The target was a head-to-tail stopper protein from an unclassified tailed bacteriophage (Caudoviricetes), possibly a single domain of it. Its binding site spanned strands and adjoining loops and combined charged and aromatic side chains.

Target sequence: MNVKTKTSKRSEHIEAVRDVRSFDGGTVWADTYPNGLRVTLGDLPPQWSKELSVVDGPLYVVFSYRTPIAWRTHDRIVIPPVKYSATTTRHQNIVKEAWSL

Starting nanobody: QVQLVQSGGGLVQAGGSLRLSCAASVRLSSLRSVGWYRQAPGKQRELVADIFRSGNIDYADSGKGRFTISRDNAKNTVYLQMNRLKPEDTAVYYCHAILRGGIVGEAWGQGTQVTVSS

Here is the predicted structure of the unmutated complex.
């Protein structure tokens, strides 16, 4: 029996991130914002919070819990190399796989 | 747009309990998460607890085991039950919500003072 849990949900999340689609996966989720000032910063370290906050224009942001762990603008992808928890590492790996990084 | 109205708080003796409430002007299911931050004088605002639309909960270490976040979807209200309060818990507590749709990414309540006396 295929249990639609982490593996099948993980594949759905990877597909959503690959397609730059908003989704709600519980503690991993993504949405679009009109600029970086609209994005909650969570536990993002200050250097990355500053980089995100100054984004001037639409962006797609992937979150683990309340923390933006990756974002994509029209011309760049940012995945801060910050370690948080094992769960967040799994979420970061979803994004890396989706964008072949 | 989204308003978060807080109630509860006040002065309590160490070891006591308080329950904070945060009523949203919209259905809780339209929010991605609702939670609580606190800020003590001279300190940075810090997460206390957060409940996601899915029901997943995240607690900060400072209140883990003593604080419980819960919600009542019928009343559009999120609660923070704080037990075994310590003077170190003295702070202004803020309700916080992450919005859907991204136009305004977050909303904050007005803040409520919690003071724990020794």
């Amino acid at each position: 029996m295929n249990v639609k849990t982490k593996t099948s949900k993980r594949s759905e999340h990877i597909e959503a991130v690959r397609d730059v689609r908003s989704f709600d996966g519980g503690t991993v989720w993504a949405d679009t914002y009109p600029n970086g000032l609209r994005v909650t910063l969570g536990d993002l370290p200050p250097q990355w919070s500053k980089e995100l906050s100054v984004v001037d224009g639409p962006l797609y942001v992937v979150f683990s819990y309340r923390t933006p762990i990756a974002w994509r603008t029209h011309d760049r992808i940012v995945i801060p190399p910050v370690k948080y928890s094992a769960t967040t590492t799994r979420h970061q790996n979803i994004v890396k796989e989706a964008w072949s990084l | 747009q989204v308003q978060l109205v807080q109630s509860g708080g006040g002065l309590v003796q160490a070891g006591g309990s308080l329950r904070l409430s945060c009523a949203a002007s919209v259905r809780l299911s339209s929010l991605r998460s609702v939670g609580w931050y606190r800020q003590a004088p001279g300190k940075q605002r810090e997460l206390v607890a957060d409940i996601f639309r899915s029901g997943n909960i995240d607690y900060a270490d400072s209140g883990k085991g003593r604080f419980t976040i819960s919600r009542d979807n019928a009343k559009n209200t999120v609660y923070l039950q704080m037990n075994r309060l310590k003077p170190e818990d003295t702070a202004v507590y803020y309700c916080h919500a992450i919005l859907r749709g991204g136009i305004v990414g977050e909303a904050w309540g007005q803040g409520t003072q919690v003071t724990v006396s020794s």

Numbering ran sequentially along each chain, without an antibody scheme. The nanobody initially used all three CDR loops and a framework tyrosine, paired charges with target D24, D31 and R66, and rested against target W29 and Y65. All structures and binding effects were computed, and none was tested experimentally. Each design was made from, and compared with, the best one so far, called the reference.

## Design 1

Replacing V with Q at position 104 in CDR3 was computed to be favorable. Both side chains only grazed target R38, so the contacts did not explain the gain. This design became the reference.

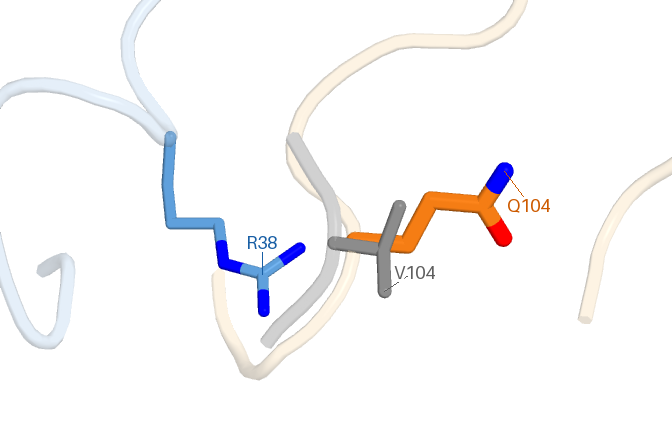
V to Q at position 104 near target R38, with the old side chain gray, the new one orange and target residues blue. Each close-up shows one of several predicted models, with close polar atoms joined by dashes; the text goes by what most predictions agree on, which may be fewer bonds.

## Design 2

Predicted affinity fell with D to N at position 58 in CDR2. Aspartate had packed against target Y65 and formed a salt bridge with target R66. Asparagine, similar in shape but neutral, lost the bridge and only brushed Y65, suggesting that the charge mattered. The reference kept D58.

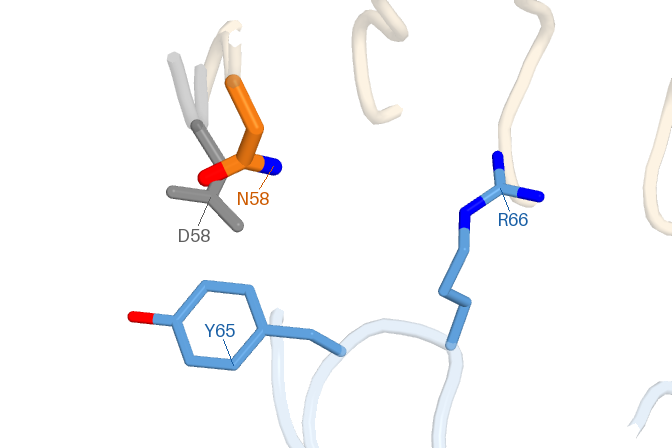
D to N at position 58, with target Y65 and R66.

## Design 3

G to S at position 101 in CDR3 ranked worse and was dropped. The glycine backbone had hydrogen-bonded to target D31, whereas serine made no lasting contact. Glycine can adopt backbone angles that strain other residues, and this loop may have needed them.

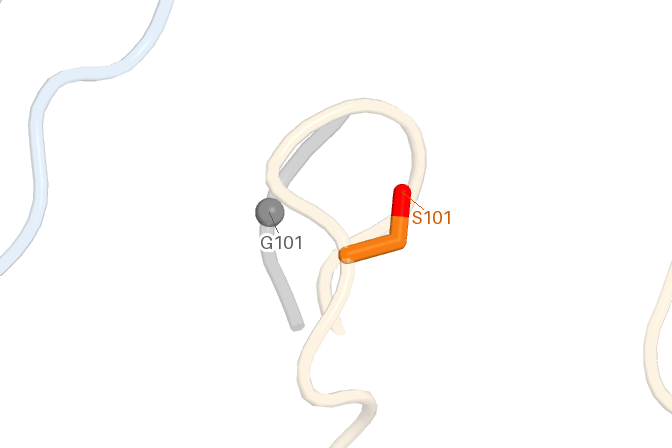
G to S at position 101, with the two binders superimposed.

## Design 4

Three replacements, R to N at position 32, I to D at position 103 and E to Y at position 106, together ranked far worse. In CDR1, R32 had formed salt bridges with target D24 and D31, bonded to the target F23 backbone and packed on target W29. In CDR3, the I103 backbone had bonded to target R38, and E106 to target T40. No reliable binding arrangement emerged, and no single replacement could be blamed. The reference stood.

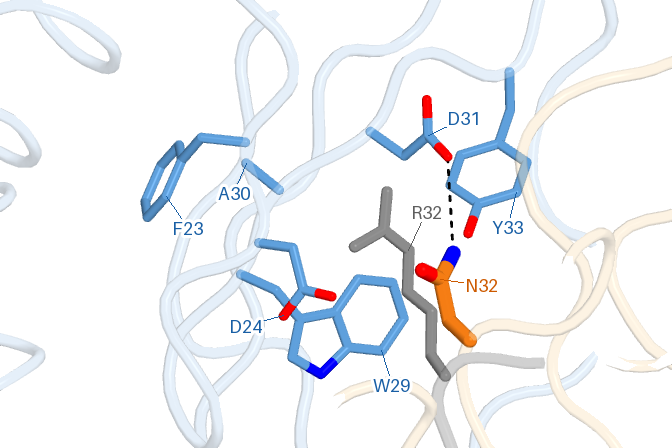
R to N at position 32, with target F23, D24, W29 and D31.

## Design 5

Predicted affinity rose sharply with R to I at position 32, N to D at position 56 and E to W at position 106. Binder I32 gave up arginine's salt bridges but packed against target D24 and W29. Binder D56 lay against target T27, as asparagine had. Binder W106 exchanged glutamate's hydrogen bond to target T40 for packing against target Y33, L37, L41 and F63.

The nanobody also shifted, gaining a hydrogen bond from its Y37 to target R66 and contact between its F52 and target T27. Burying a large indole ring among nonpolar side chains was a plausible source of the gain, although no replacement was tested alone. All three entered the reference.

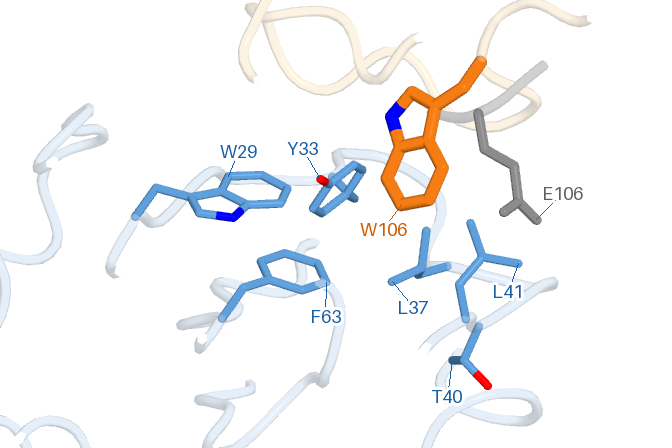
E to W at position 106, with target Y33, L37, T40, L41 and F63.

## Design 6

The combination of F to L at position 52, R to H at position 53 and G to A at position 101 was computed to be strongly unfavorable. Binder F52 had packed against target T27 and Y65, R53 had paired with target D24, and the G101 backbone had bonded to target D31. The modelled complex was uncertain, but a smaller side chain, a mostly neutral one and a stiffer backbone could each have contributed. None was kept.

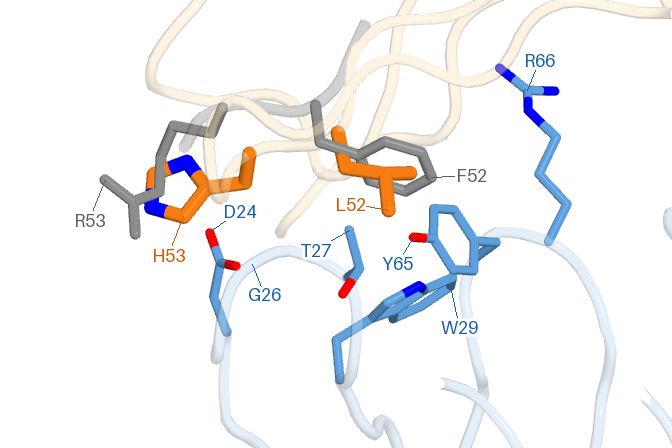
F to L at position 52 and R to H at position 53, overlaid on the reference near target D24, T27 and Y65.

## Design 7

D to Y at position 50 with Q to S at position 104 ranked far worse, leaving the reference unchanged. The design could not be placed reliably on the target. Binder Q104 had made no stable contact, whereas D50 in CDR2 had packed against target R66 and formed a salt bridge with it. Losing that acid was the likelier cause.

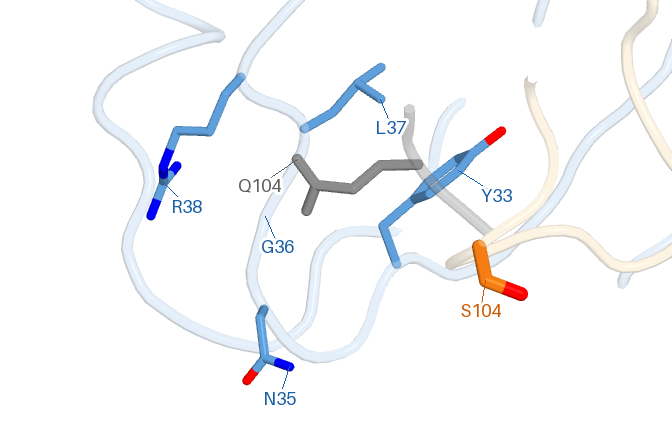
Q to S at position 104, overlaid on the reference near target Y33, L37 and R38.

## Design 8

Predicted affinity dropped steeply with D to T at position 50, G to A at position 102 and Q to T at position 104. The nanobody bound in a different orientation, with its T104 against target R72. Position 50 lost its salt bridge to target R66, and position 102 its backbone hydrogen bond to target D31. The new contact apparently did not compensate, and the design was discarded.

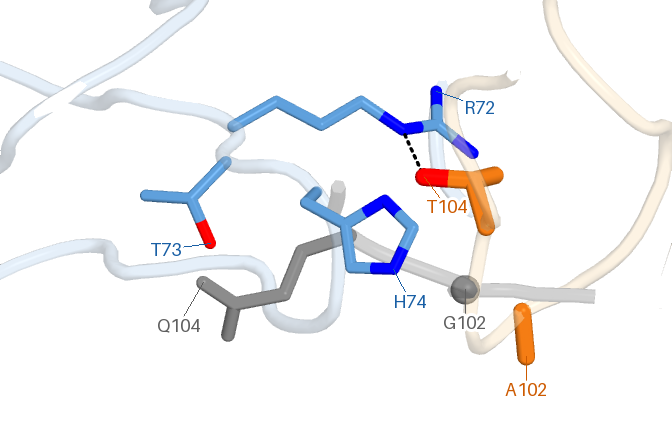
Q to T at position 104 and G to A at position 102, with the binders superimposed near target R72, T73 and H74.

## Design 9

G to S at position 105 in CDR3 was expected to reduce affinity greatly. Glycine had made no persistent contact, and serine only skimmed target Y33. However, binder G102 lost its bond to target D31, and binder W106 lost its packing against target Y33 and F63. The glycine, which was retained, probably let the loop position those neighbors.

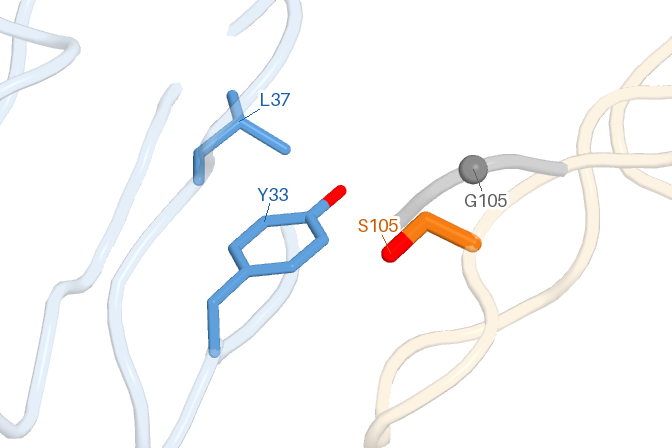
G to S at position 105, with the binders superimposed near target Y33 and L37.

## Design 10

Alone, G to D at position 101 ranked far worse and was rejected. The glycine backbone had bonded to target D31, but with aspartate no dependable complex was predicted. As with serine, a side chain may have restricted the loop, and here charge repulsion from D31 could have added to the cost.

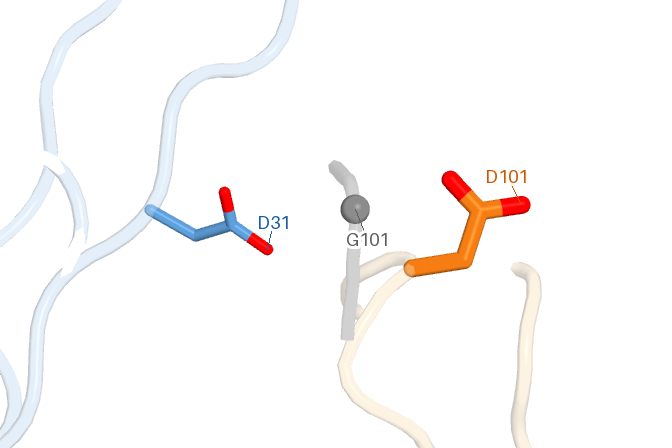
G to D at position 101, with target D31.

## Design 11

G to H at position 35 and L to I at position 99 were together expected to hurt considerably. Binder G35 in CDR1 had only lightly touched target R66, as L99 in CDR3 had target D31. The new binding geometry was unresolved. Histidine may have crowded the space around R66, or branching at position 99 may have altered the loop. Neither was adopted.

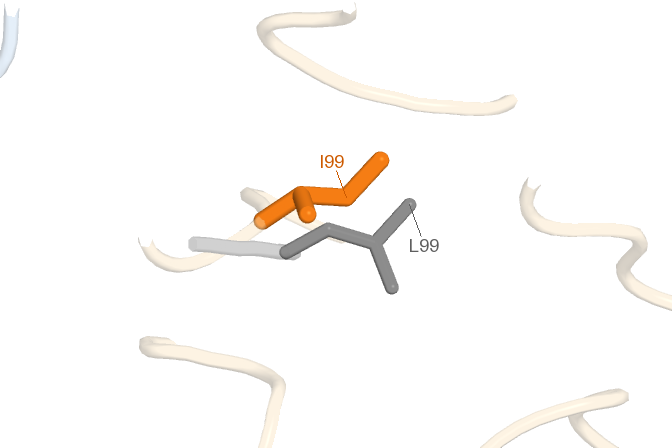
L to I at position 99 of the binder.

## Design 12

A design with S to D at position 33, D to G at position 50 and L to M at position 99 ranked far worse. Binder D33 formed a salt bridge with target R66 where serine had made a hydrogen bond, while G50 lost aspartate's bridge. Position 99 still only grazed target D31.

Binder L47 and F52 gained packing against R66, and D56 bonded to target Y65, but binder Y37 lost its hold on R66 and F52 left target T27. Relocating the acid thus seemed a poor substitute for the original network, and the reference stood.

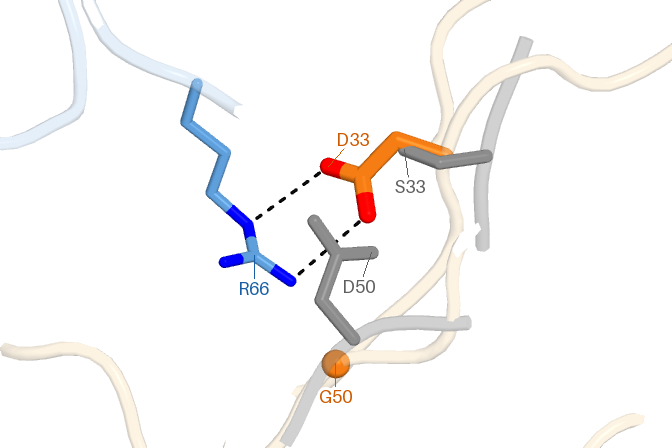
S to D at position 33 and D to G at position 50, with target R66.

## Design 13

D to E at position 50, L to K at position 99 and G to E at position 102 were jointly computed to be highly unfavorable. No convincing complex was obtained. Glutamate preserved the charge that had paired with target R66 but lengthened the side chain. The other replacements added charges where the binder had brushed or bonded to target D31. Their effects could not be separated, and all were dropped.

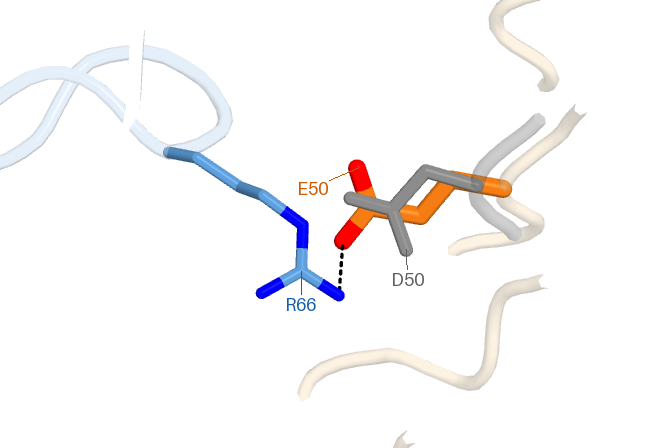
D to E at position 50, with target R66.

## Design 14

With I to P at position 32 and G to D at position 102, predicted affinity fell markedly. Binder I32 had packed against target D24 and W29, and the G102 backbone had bonded to target D31. The nanobody's placement became uncertain, perhaps because proline constrained CDR1 or aspartate repelled D31. The reference was retained.

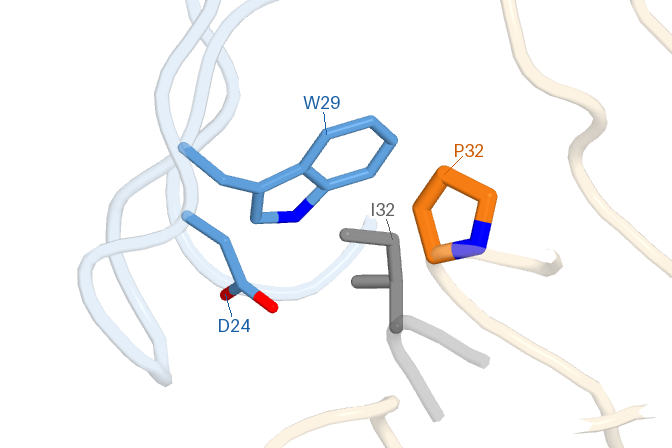
I to P at position 32, with target D24 and W29.

## Design 15

I to Y at position 32 with F to G at position 52 ranked far worse and was set aside. The nanobody settled differently, with its Y32 against target P46 instead of D24 and W29. Binder G52 retained none of phenylalanine's packing against target T27 and Y65. Adding bulk at one position while removing it at another probably spoiled the fit.

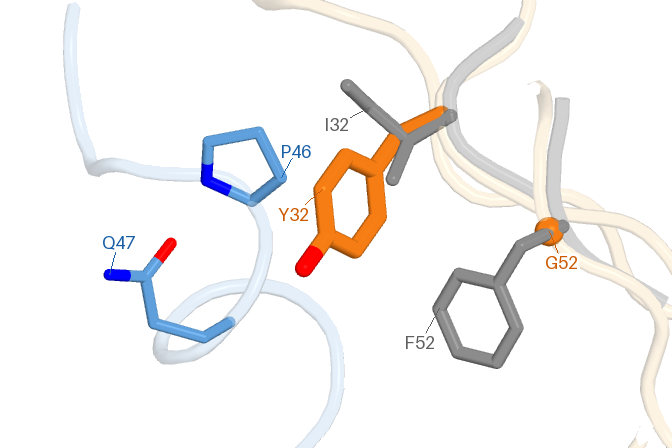
I to Y at position 32 and F to G at position 52, with the binders superimposed near target P46 and Q47.

## Design 16

I to L at position 98 in CDR3 was expected to hurt badly. Isoleucine had packed against target W29 and R66, whereas leucine yielded no trustworthy binding arrangement. Because the two are isomers, the result suggested that branching close to the backbone mattered more than nonpolar character alone. I98 stayed.

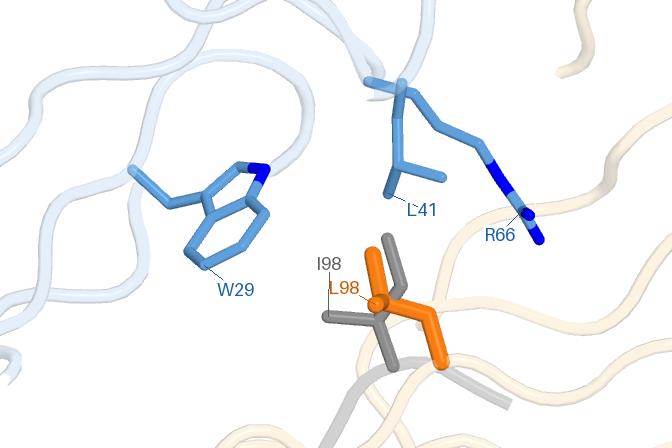
I to L at position 98, with target W29, L41 and R66.

## Design 17

L to F at position 31 together with S to L at position 54 was expected to enhance affinity. In CDR1, F31 lightly touched target D24, where leucine had made no regular contact. In CDR2, L54 packed against target G26, which serine had only brushed, and neighboring R53 gained a hydrogen bond to the target D24 backbone. Glycine leaves its backbone exposed, so a larger nonpolar partner plausibly fitted well there. Credit could not be divided, and both replacements joined the reference.

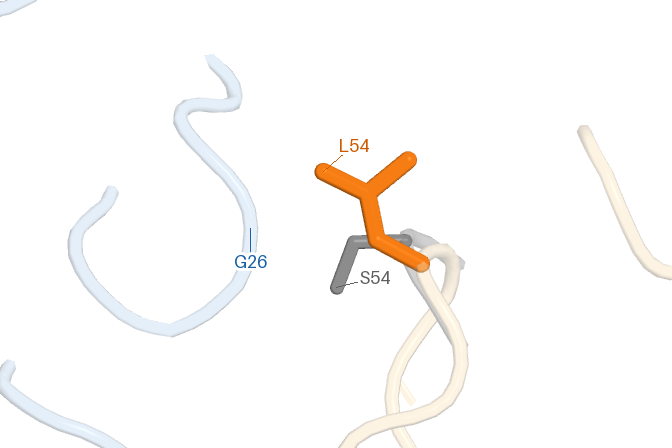
S to L at position 54, with target G26.

## Design 18

Predicted affinity fell far below that of the reference with D to Y at position 50, D to W at position 58 and R to I at position 100. Binder D50 had paired with target R66, D58 had packed against target Y65, and R100 against target F23 and D31. The model gave no credible placement, possibly because bulky rings had replaced both acids near R66. The design was discarded.

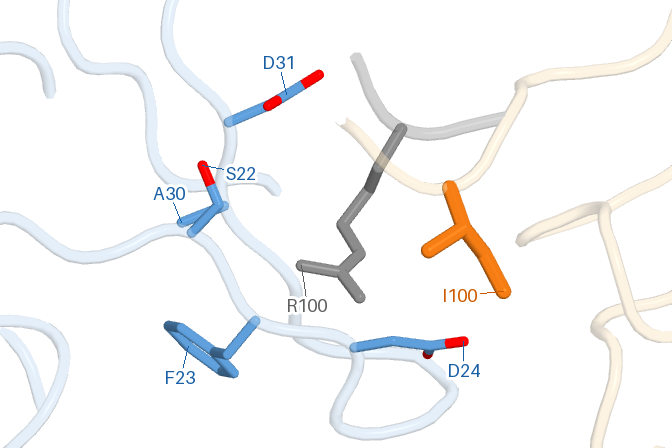
R to I at position 100, overlaid on the reference near target F23, D24 and D31.

## Design 19

I to F at position 32 was computed to be strongly unfavorable. Phenylalanine kept the packing against target D24 and W29 and added target D31, while binder I98 reached target L41. However, binder R53 lost its bond to the D24 backbone, and binder R100 lost contact with target F23 and D31. The ring appeared to gain contacts at its neighbors' expense, so I32 was kept.

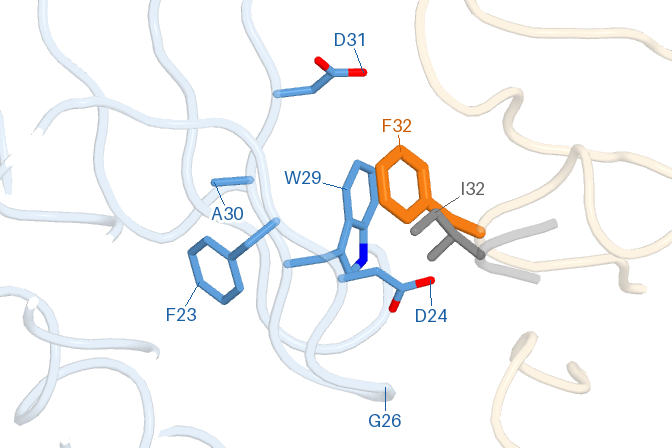
I to F at position 32, with target F23, D24, W29 and D31.

## What the target favored

Design 17 was the best overall, ranking far better than the start with a confidently predicted interface. It carried F31, I32, L54, D56, Q104 and W106.

Final nanobody: QVQLVQSGGGLVQAGGSLRLSCAASVRLSSFISVGWYRQAPGKQRELVADIFRLGDIDYADSGKGRFTISRDNAKNTVYLQMNRLKPEDTAVYYCHAILRGGIQGWAWGQGTQVTVSS

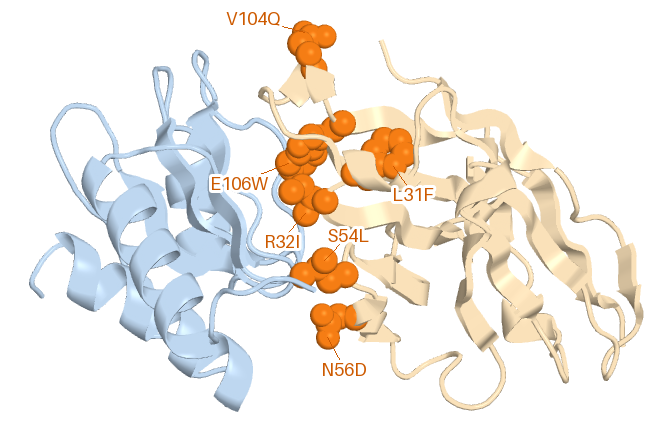
The final complex, with the target pale blue, the binder pale orange and side chains that differed from the start as orange spheres.

The predictions favored a polar network around target R66, built from a short acid at binder position 50 and hydrogen bonds from binder S33, Y37 and H96. They also favored an acid at position 58 and arginine at 53 opposite target D24. Around these polar contacts, the best design packed isoleucines at 32 and 98 against target W29, phenylalanine at 52 against target T27 and Y65, leucine at 54 against target G26, and tryptophan at 106 against target Y33, L37 and L41.

The predictions argued against side chains at glycines 101 and 105, an aromatic ring at 32 and leucine at 98. Every design that altered D50 or G102 also ranked far worse, although each carried other replacements. Overall, the models favored closely fitted nonpolar side chains, intact charge pairs at target R66 and D24, and a glycine-rich CDR3 able to present its backbone to target D31.